Interviewer: How does a binder grip a surface where greasy methionines and aromatic rings lie among positively charged lysines and arginine? That is the problem posed by this site on a bacterial TfoX N-terminal domain-containing protein.

The target sequence is: MPYNKEIEDRIDALIRTWPNIDKKKMFGGICYLINGNMCFGIWKDYLIVRASVETTGKKLQEKHVKPFDITGKPMKGWFMVEQEGWRTPEDLGVWLTIGKDFALTLPEK

The starting binder, a nanobody, is: QVQLVESGGGLVQAGGSLRLSCAASGFTFDPLFAYWYRQAPGKEREWVAAIDDGGISIEYADSVKGRFTISRDNAKNTVYLQMNSLKPEDTAVYYCYVLSEGEYWGQGTQVTVSA

Backbone model:
Amino acid sequence: MPYNKEIEDRIDALIRTWPNIDKKKMFGGICYLINGNMCFGIWKDYLIVRASVETTGKKLQEKHVKPFDITGKPMKGWFMVEQEGWRTPEDLGVWLTIGKDFALTLPEK
Amino acid sequence: QVQLVESGGGLVQAGGSLRLSCAASGFTFDPLFAYWYRQAPGKEREWVAAIDDGGISIEYADSVKGRFTISRDNAKNTVYLQMNSLKPEDTAVYYCYVLSEGEYWGQGTQVTVSA
């Protein structure tokens, strides 16, 4: 199974009132888009989060945060969070808001 | 189903330019990440460039920075690699790689740079 659907259900419950959000299947997971720009997603057991280069650099110093490097080269502005970093709805919500806030700074697609 | 077809390779003199294209087909296809790799004879495939959704994050290998530019045109489902100031060391088969609902490789296009 490429990813845990119950994690998707947790995300969906937190964001059900968010406008203009879409889901698309991705290799090994699901990505979420706001106004056509990816904000966060699930890859296998990781939460993927998009943020500014500055925020990404700060978050990579935190426990359970890893570089987004599924193709062997990390991309600036993208990071992954292990499940232990978003066990509670409150913790998950913080990560999702980071991705949402960044994606809303991007031109609508 | 997604298909990737590279084009634009060929023979060029050192200092010249080429523009590679990687055209994706599949009307539901919208790549999250796109990459260029290359493989010279007798060497391992190496990463050259990467571009994310919307082109906000773009990365290059040190050996091509300032000479190569990756871009994408989502309306045409195409990723480009503009290669300027080409050197004989750039001679390789160039592959595009796309991460979307699956991972996809193109067939490769030969670039040959003569001295």
């Amino acid at each position: 199974m490429p990813y845990n659907k119950e994690i998707e259900d947790r995300i969906d419950a937190l964001i059900r009132t968010w406008p203009n959000i879409d889901k698309k299947k991705m290799f090994g997971g699901i990505c979420y888009l706001i106004n056509g720009n990816m904000c966060f997603g699930i890859w296998k057991d990781y939460l993927i989060v998009r943020a500014s280069v500055e925020t990404t650099g700060k978050k990579l110093q935190e426990k359970h945060v890893k570089p987004f490097d599924i193709t062997g080269k990390p991309m600036k502005g993208w990071f992954m969070v292990e499940q232990e970093g978003w066990r509670t709805p409150e913790d998950l919500g913080v990560w999702l808001t980071i991705g949402k806030d960044f994606a809303l700074t991007l031109p609508e697609k | 189903q997604v298909q990737l077809v590279e084009s634009g390779g060929g023979l060029v003199q050192a200092g010249g330019s080429l523009r590679l294209s990687c055209a994706a087909s599949g009307f539901t296809f919208d790549p999250l990440f796109a990459y260029w790799y290359r493989q010279a004879p007798g060497k391992e495939r190496e990463w050259v460039a990467a571009i994310d959704d919307g082109g906000i994050s773009i990365e290059y290998a040190d050996s091509v920075k300032g000479r190569f530019t990756i871009s994408r045109d989502n309306a045409k489902n195409t990723v480009y690699l503009q290669m300027n100031s080409l050197k004989p060391e750039d001679t390789a088969v160039y592959y595009c790689y796309v991460l979307s609902e699956g991972e996809y490789w193109g067939q490769g296009t030969q670039v040959t740079v003569s001295a």

Designer: It has to cover the nonpolar groups without burying charges unpaired. Every structure and binding outcome here is computed rather than measured. Numbering runs sequentially along each chain, not by an antibody scheme. Each step makes replacements in the parent sequence, meaning the best binder so far.

Interviewer: Take aspartate 53 to serine, serine 57 to aspartate, glutamate 59 to aspartate and serine 100 to arginine. Worth it?

Designer: Probably not; predicted binding falls sharply. In the parent, Asp53 in the CDR2 loop forms salt bridges with target Arg50 and Lys109. Binder Ser57 and Glu59 hydrogen-bond to the target backbone at Lys76, and binder Ser100 does so at Phe27. The variant has no reliable pose, so its contacts are unknown.

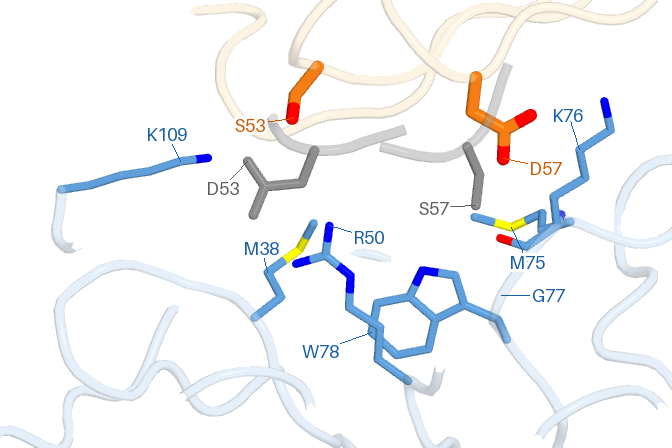
Aspartate 53 to serine and serine 57 to aspartate near target Arg50, Lys76 and Lys109, with old side chains gray, new ones orange and target residues blue. In every panel, a dashed line is a polar contact in that particular model; only those that persist from model to model count as bonds in the text.

Interviewer: Would aspartates 52 and 53 to asparagine, glycine 54 to leucine and leucine 99 to isoleucine disrupt binding?

Designer: Yes, severe disruption is predicted, with no convincing placement. Both parent aspartates pair with target Arg50, while Leu99 in CDR3 rests against target Phe27 and Ile70. Asparagine keeps aspartate's shape without its charge, so lost attraction is one plausible cause.

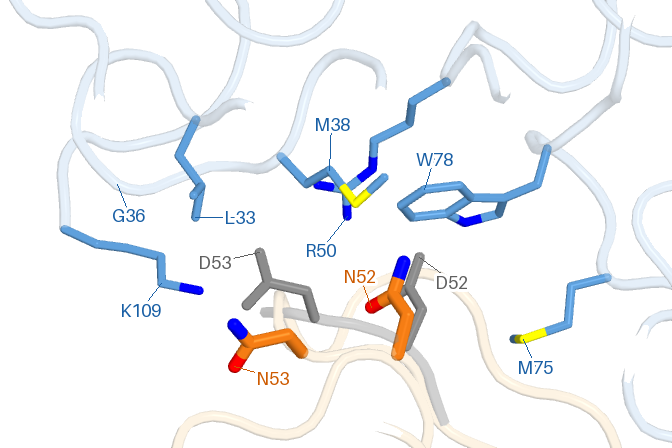
Aspartates 52 and 53 to asparagine, overlaid on the parent pose near target Arg50, Trp78 and Lys109.

Interviewer: Do aspartate 53 to glycine, glycine 54 to lysine, serine 57 to isoleucine and glutamate 101 to aspartate weaken or strengthen the grip?

Designer: They greatly weaken the predicted grip, leaving the pose uncertain. The binder loses the acid facing target Arg50 and Lys109 and gains a lysine next door, which may turn attraction into repulsion. Its Glu101 only skims the target in the parent.

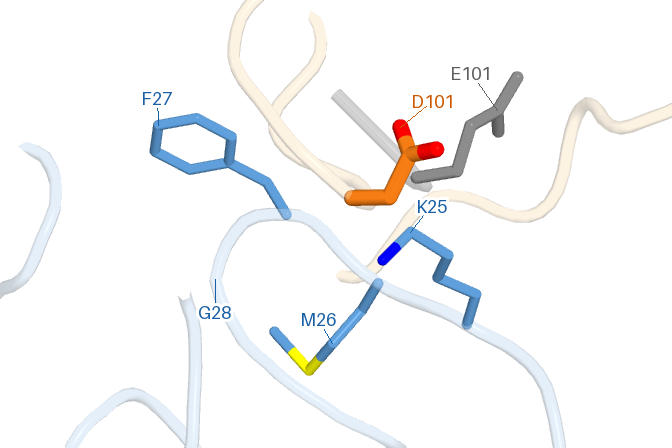
Glutamate 101 to aspartate, overlaid on the parent pose near target Lys25, Met26 and Phe27.

Interviewer: What is your best estimate for glutamate 59 to glutamine, leucine 99 to proline, serine 100 to alanine and glycine 102 to isoleucine?

Designer: Binding weakens, by this prediction. Binder Gln59 lies against target Met75 and Lys76 but lacks glutamate's hydrogen bond. CDR3 gains backbone bonds to target Phe27 and Gly28, yet binder Asp52 stops packing against target Trp78, and binder Asp53 loses its backbone bond to target Arg50. Gains in one loop may come at another's expense.

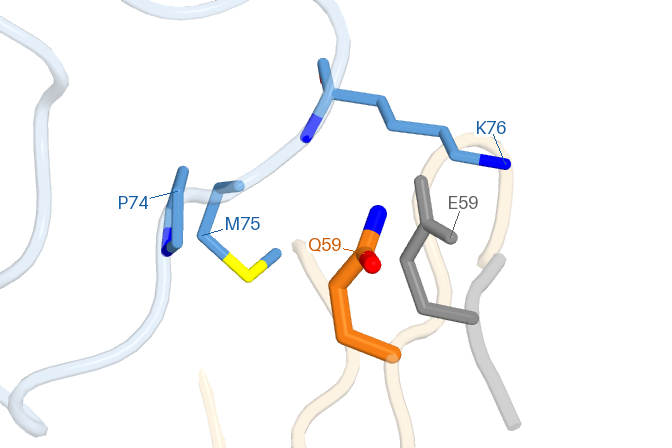
Glutamate 59 to glutamine beside target Pro74, Met75 and Lys76.

Interviewer: Is binding enhanced by leucine 32 to histidine, aspartate 52 to phenylalanine, aspartate 53 to histidine and tyrosine 97 to histidine?

Designer: No, it is predicted to be much diminished, and no dependable complex emerges. Both acids facing target Arg50 disappear. Leu32 in CDR1, which nestles against target Met26, Cys31 and Met38, also turns polar. Either change could be costly.

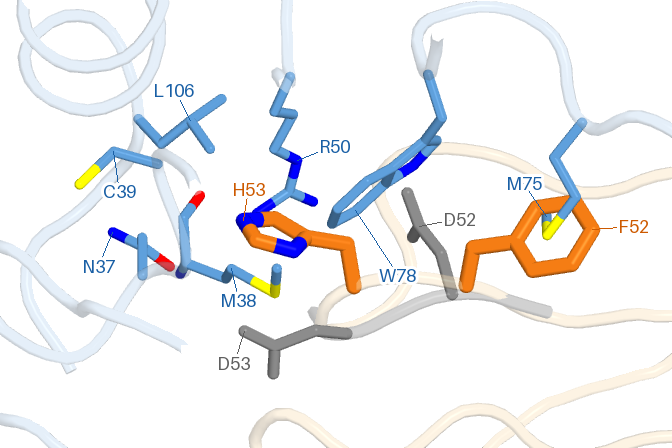
Aspartate 52 to phenylalanine and aspartate 53 to histidine, overlaid on the parent pose near target Met38, Arg50 and Trp78.

Interviewer: Is glycine 54 to alanine worth making alone?

Designer: Probably, yes. A gain is predicted, and this becomes the parent sequence. The glycine grazes target Lys109, and the alanine only grazes target Arg50. Elsewhere, binder Trp47, Glu59 and Asp62 gain contacts with target Thr71, Met75 and Lys73 respectively, though binder Asp53's backbone bond and Ile56's packing are lost. Alanine restricts backbone motion, so it may settle CDR2 into a useful shape.

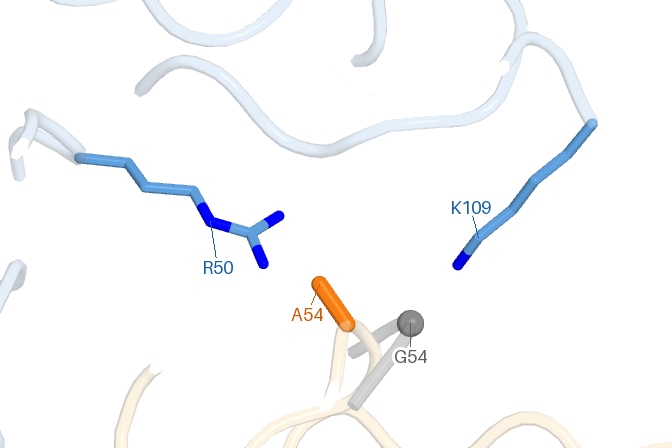
Glycine 54 to alanine near target Arg50 and Lys109.

Interviewer: Would isoleucine 58 to valine disrupt binding?

Designer: Yes, predicted binding drops. Neither side chain holds a lasting contact with the target. Binder Asp30 switches its salt bridge from target Lys109 to Lys24, and binder Ile56 regains target Leu106, but these shifts don't explain the loss.

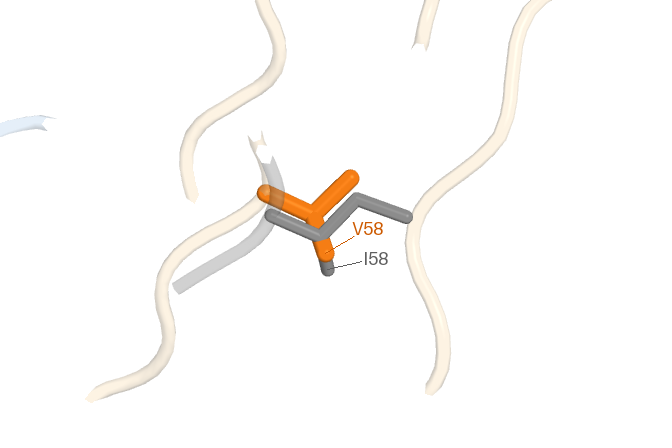
Isoleucine 58 to valine, with no target residue close enough to draw.

Interviewer: What happens to the grip with tyrosine 35 to arginine, aspartate 53 to glutamate, serine 100 to methionine and glycine 102 to serine?

Designer: It is predicted to weaken greatly. Binder Glu53 keeps the salt bridge to target Arg50 but misses Lys109, hinting that reach matters as well as charge. Binder Arg35 adds a hydrogen bond to the backbone of target Thr71, while binder Asp62 loses its bridge to target Lys73. The blame cannot be assigned to one replacement.

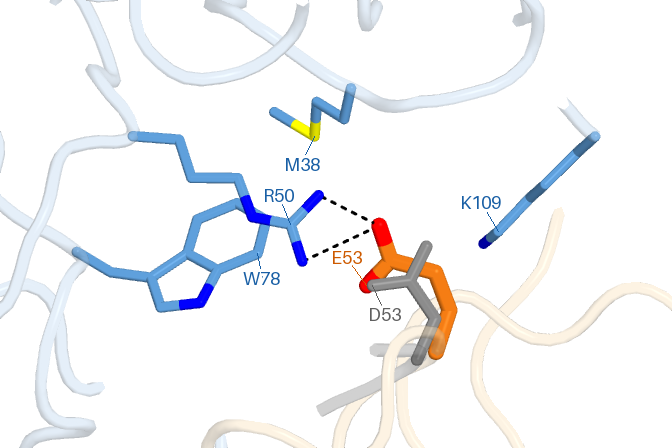
Aspartate 53 to glutamate near target Arg50, Trp78 and Lys109.

Interviewer: And your estimate for phenylalanine 29 to serine, alanine 34 to serine, serine 57 to glycine and glutamate 59 to aspartate?

Designer: Predicted binding strengthens, and all four are carried forward. Binder positions 57 and 59 give up their hydrogen bonds to the backbone of target Lys76, although Asp59 still leans on that lysine. Binder Tyr35 and Glu101 gain packing against target Met75 and Met26 respectively, and binder Lys65 no longer sits near target Lys73. Better packing and less repulsion may outweigh the lost bonds.

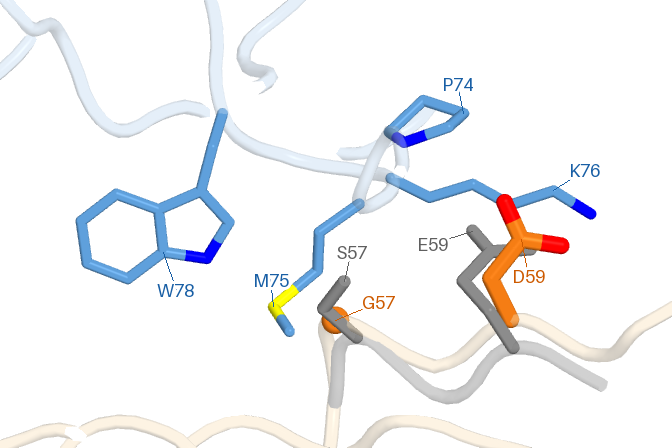
Glutamate 59 to aspartate and serine 57 to glycine near target Met75, Lys76 and Trp78.

Interviewer: Is binding enhanced by glycine 55 to serine, isoleucine 56 to threonine, isoleucine 58 to valine and glycine 102 to arginine?

Designer: Yes, enhanced in the prediction, making this the parent sequence. Binder Thr56 settles against target Phe102, which isoleucine only brushes. Binder Tyr35 now hydrogen-bonds to target Thr71 and the backbone of Lys73 and Pro74. The other replaced residues make little or no contact. Val58, unfavorable alone earlier, comes along, so a successful group does not vouch for each member.

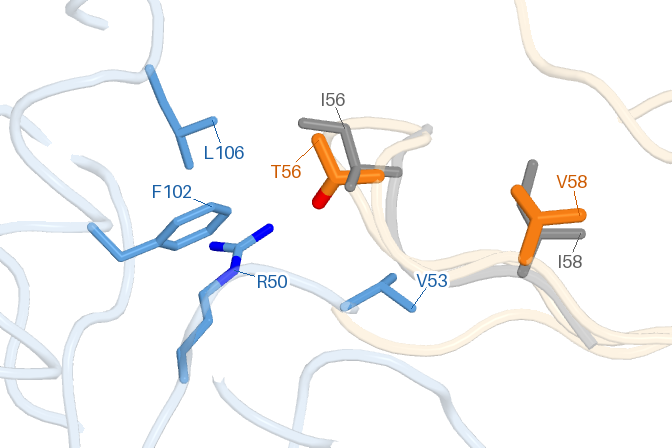
Isoleucine 56 to threonine and isoleucine 58 to valine, with target Val53, Phe102 and Leu106.

Interviewer: How about serine 100 to threonine? Worth it?

Designer: Not for binding; essentially no change is expected, and the parent stays. Either residue bonds backbone to backbone with target Phe27, which probably makes the extra methyl group unimportant.

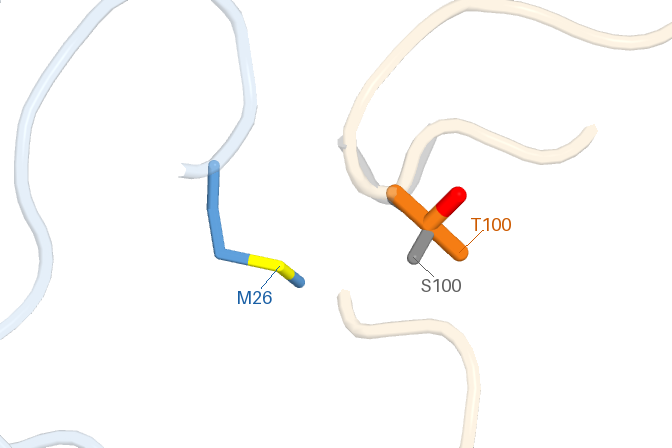
Serine 100 to threonine beside target Met26.

Interviewer: Would leucine 32 to phenylalanine, tyrosine 35 to methionine, threonine 56 to glycine and serine 100 to threonine disrupt binding?

Designer: Yes, predicted binding falls steeply, with no trustworthy pose. Methionine cannot reproduce binder Tyr35's hydrogen bonds, and glycine has no side chain to offer target Phe102. Phenylalanine may also crowd the spot where binder Leu32 meets target Met26, Phe27 and Met38.

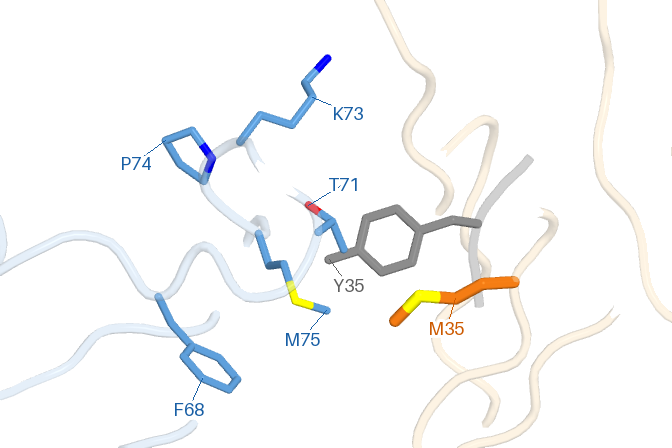
Tyrosine 35 to methionine near target Thr71, Lys73, Pro74 and Met75.

Interviewer: Do serine 29 to tryptophan, alanine 50 to isoleucine, tyrosine 97 to histidine and glutamate 101 to valine tighten or loosen the grip?

Designer: They loosen the modelled grip considerably. Binder position 29 loses target Met26, and position 97 loses target Thr71. Binder Val101 gains a backbone bond to target Phe27, but Tyr35 loses its bonds to the target backbone. Binder Ile50 still touches target Met75, and its extra bulk might displace that loop.

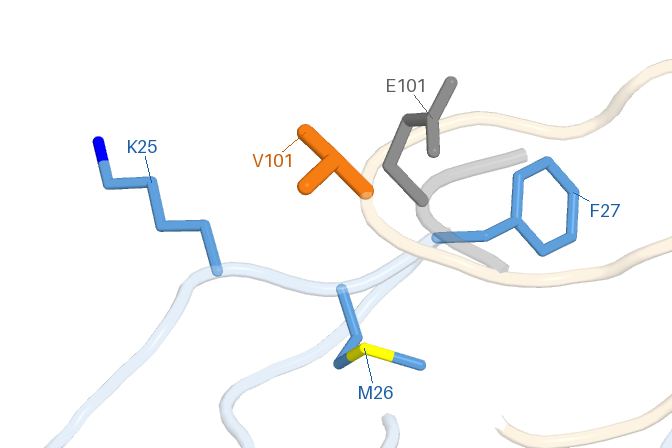
Glutamate 101 to valine beside target Lys25, Met26 and Phe27.

Interviewer: What is your estimate for returning aspartate 59 to glutamate?

Designer: It weakens computed binding. In the current parent, Asp59 both packs against target Lys76 and forms a salt bridge with it. Glutamate touches target Met75 and Lys76 without the bridge, and binder Tyr35 loses hydrogen bonds to target Thr71 and Lys73. The charge is identical, so the extra methylene seems to spoil the fit.

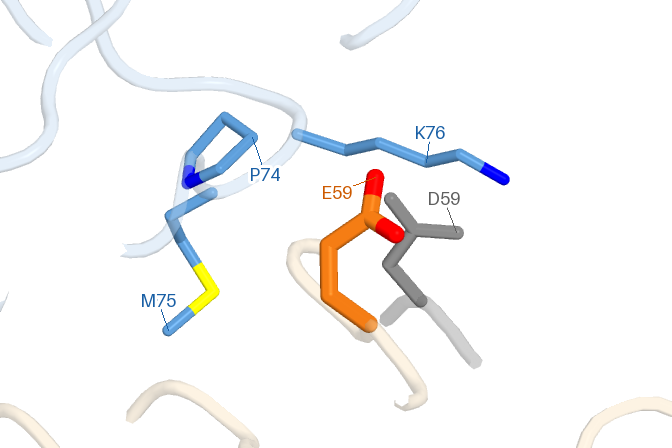
Aspartate 59 to glutamate beside target Pro74, Met75 and Lys76.

Interviewer: Is binding enhanced by tyrosine 35 to methionine on its own?

Designer: No, predicted binding is diminished. Methionine still touches target Thr71 but loses the hydrogen bonds and the packing against target Lys73 and Met75. The binder's framework residues Tyr37 and Trp47 also lose contacts with that loop. A flexible nonpolar chain apparently cannot stand in for a rigid ring tipped with a hydroxyl.

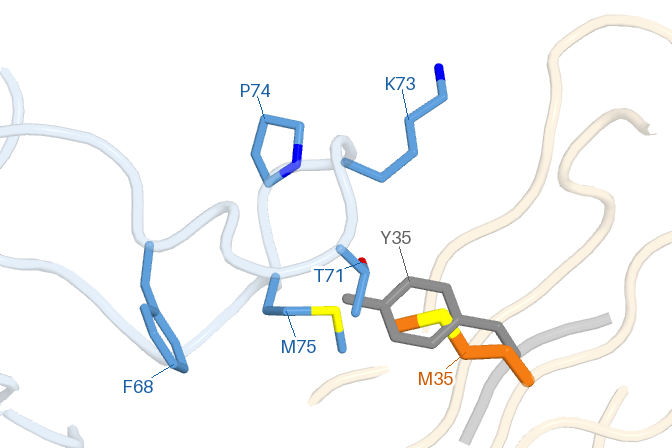
Tyrosine 35 to methionine among target Phe68, Thr71, Lys73 and Met75.

Interviewer: Is aspartate 59 to serine worthwhile?

Designer: Probably not; binding is predicted to fall. Serine scarcely reaches target Lys76, the salt bridge goes, and binder Tyr35 again loses bonds to target Thr71 and Lys73. Together with the glutamate result, this suggests that both charge and length matter here.

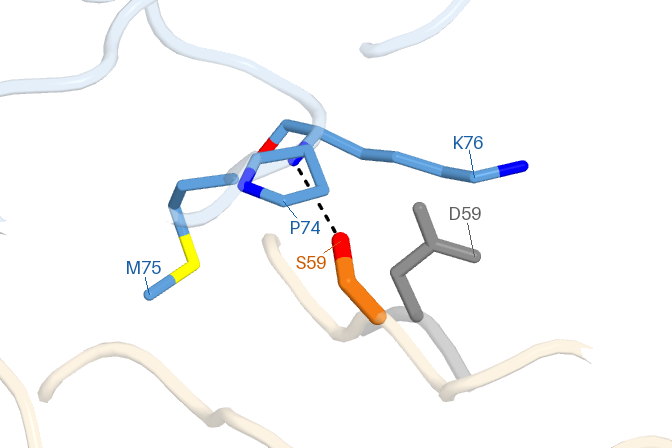
Aspartate 59 to serine beside target Pro74, Met75 and Lys76.

Interviewer: Would leucine 32 to isoleucine, aspartate 52 to tyrosine, threonine 56 to asparagine and glycine 57 to valine disrupt binding?

Designer: Yes, a large loss is predicted, and the binder cannot be placed with confidence. The parent's Asp52 pairs with target Arg50 and hydrogen-bonds to target Trp78. A bulky, neutral tyrosine there is a likely culprit, though the other replacements may contribute.

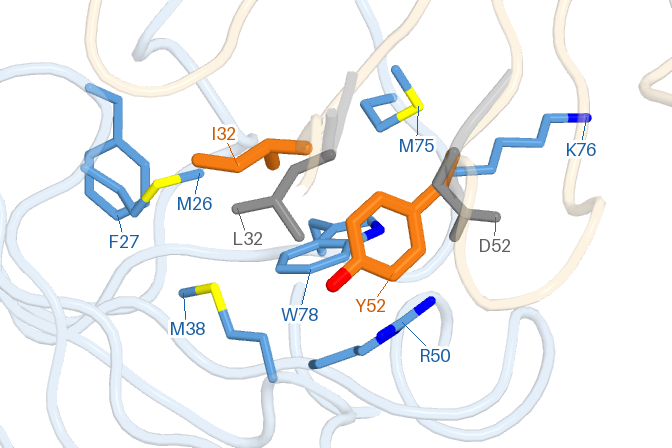
Aspartate 52 to tyrosine and leucine 32 to isoleucine, overlaid on the parent pose near target Met26, Met38, Arg50 and Trp78.

Interviewer: Which design comes out best overall?

Designer: The parent established at the tenth step, carrying Ser29, Ser34, Ala54, Ser55, Thr56, Gly57, Val58, Asp59 and Arg102. Its predicted binding is far better than the starting nanobody's, and its interface is modelled with confidence.

Its sequence is: QVQLVESGGGLVQAGGSLRLSCAASGFTSDPLFSYWYRQAPGKEREWVAAIDDASTGVDYADSVKGRFTISRDNAKNTVYLQMNSLKPEDTAVYYCYVLSEREYWGQGTQVTVSA

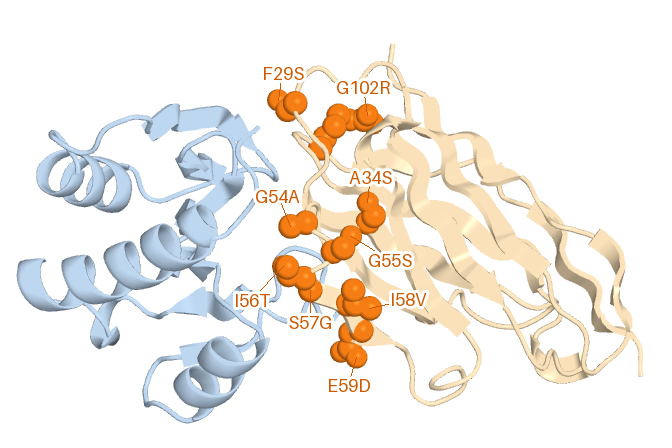
The final complex, with the target pale blue, the binder pale orange and side chains that differ from the start as orange spheres.

Interviewer: So what does this target want from a binder?

Designer: The predictions favor short acids facing its positive charges: binder Asp52 and Asp53 at target Arg50, binder Asp30 and Asp53 at target Lys109, and binder Asp59 at target Lys76. Among these, only position 59 is tested alone.

They also favor nonpolar cover, with binder Leu32 on target Met26, Phe27 and Met38, binder Phe33 on target Phe68, Met75 and Trp78, and binder Leu99 on target Phe27. Binder Tyr35 supplies both ring and hydroxyl to the target loop from Thr71 to Met75. Alanine is preferred to glycine at binder position 54, while position 100 bonds through its backbone and accepts serine or threonine.

The predictions argue against lengthening or neutralizing the binder's Asp59, or trading its Tyr35 for methionine. Above all, they favor leaving its Asp52 and Asp53 intact, since every group of replacements that alters either is predicted to bind far worse.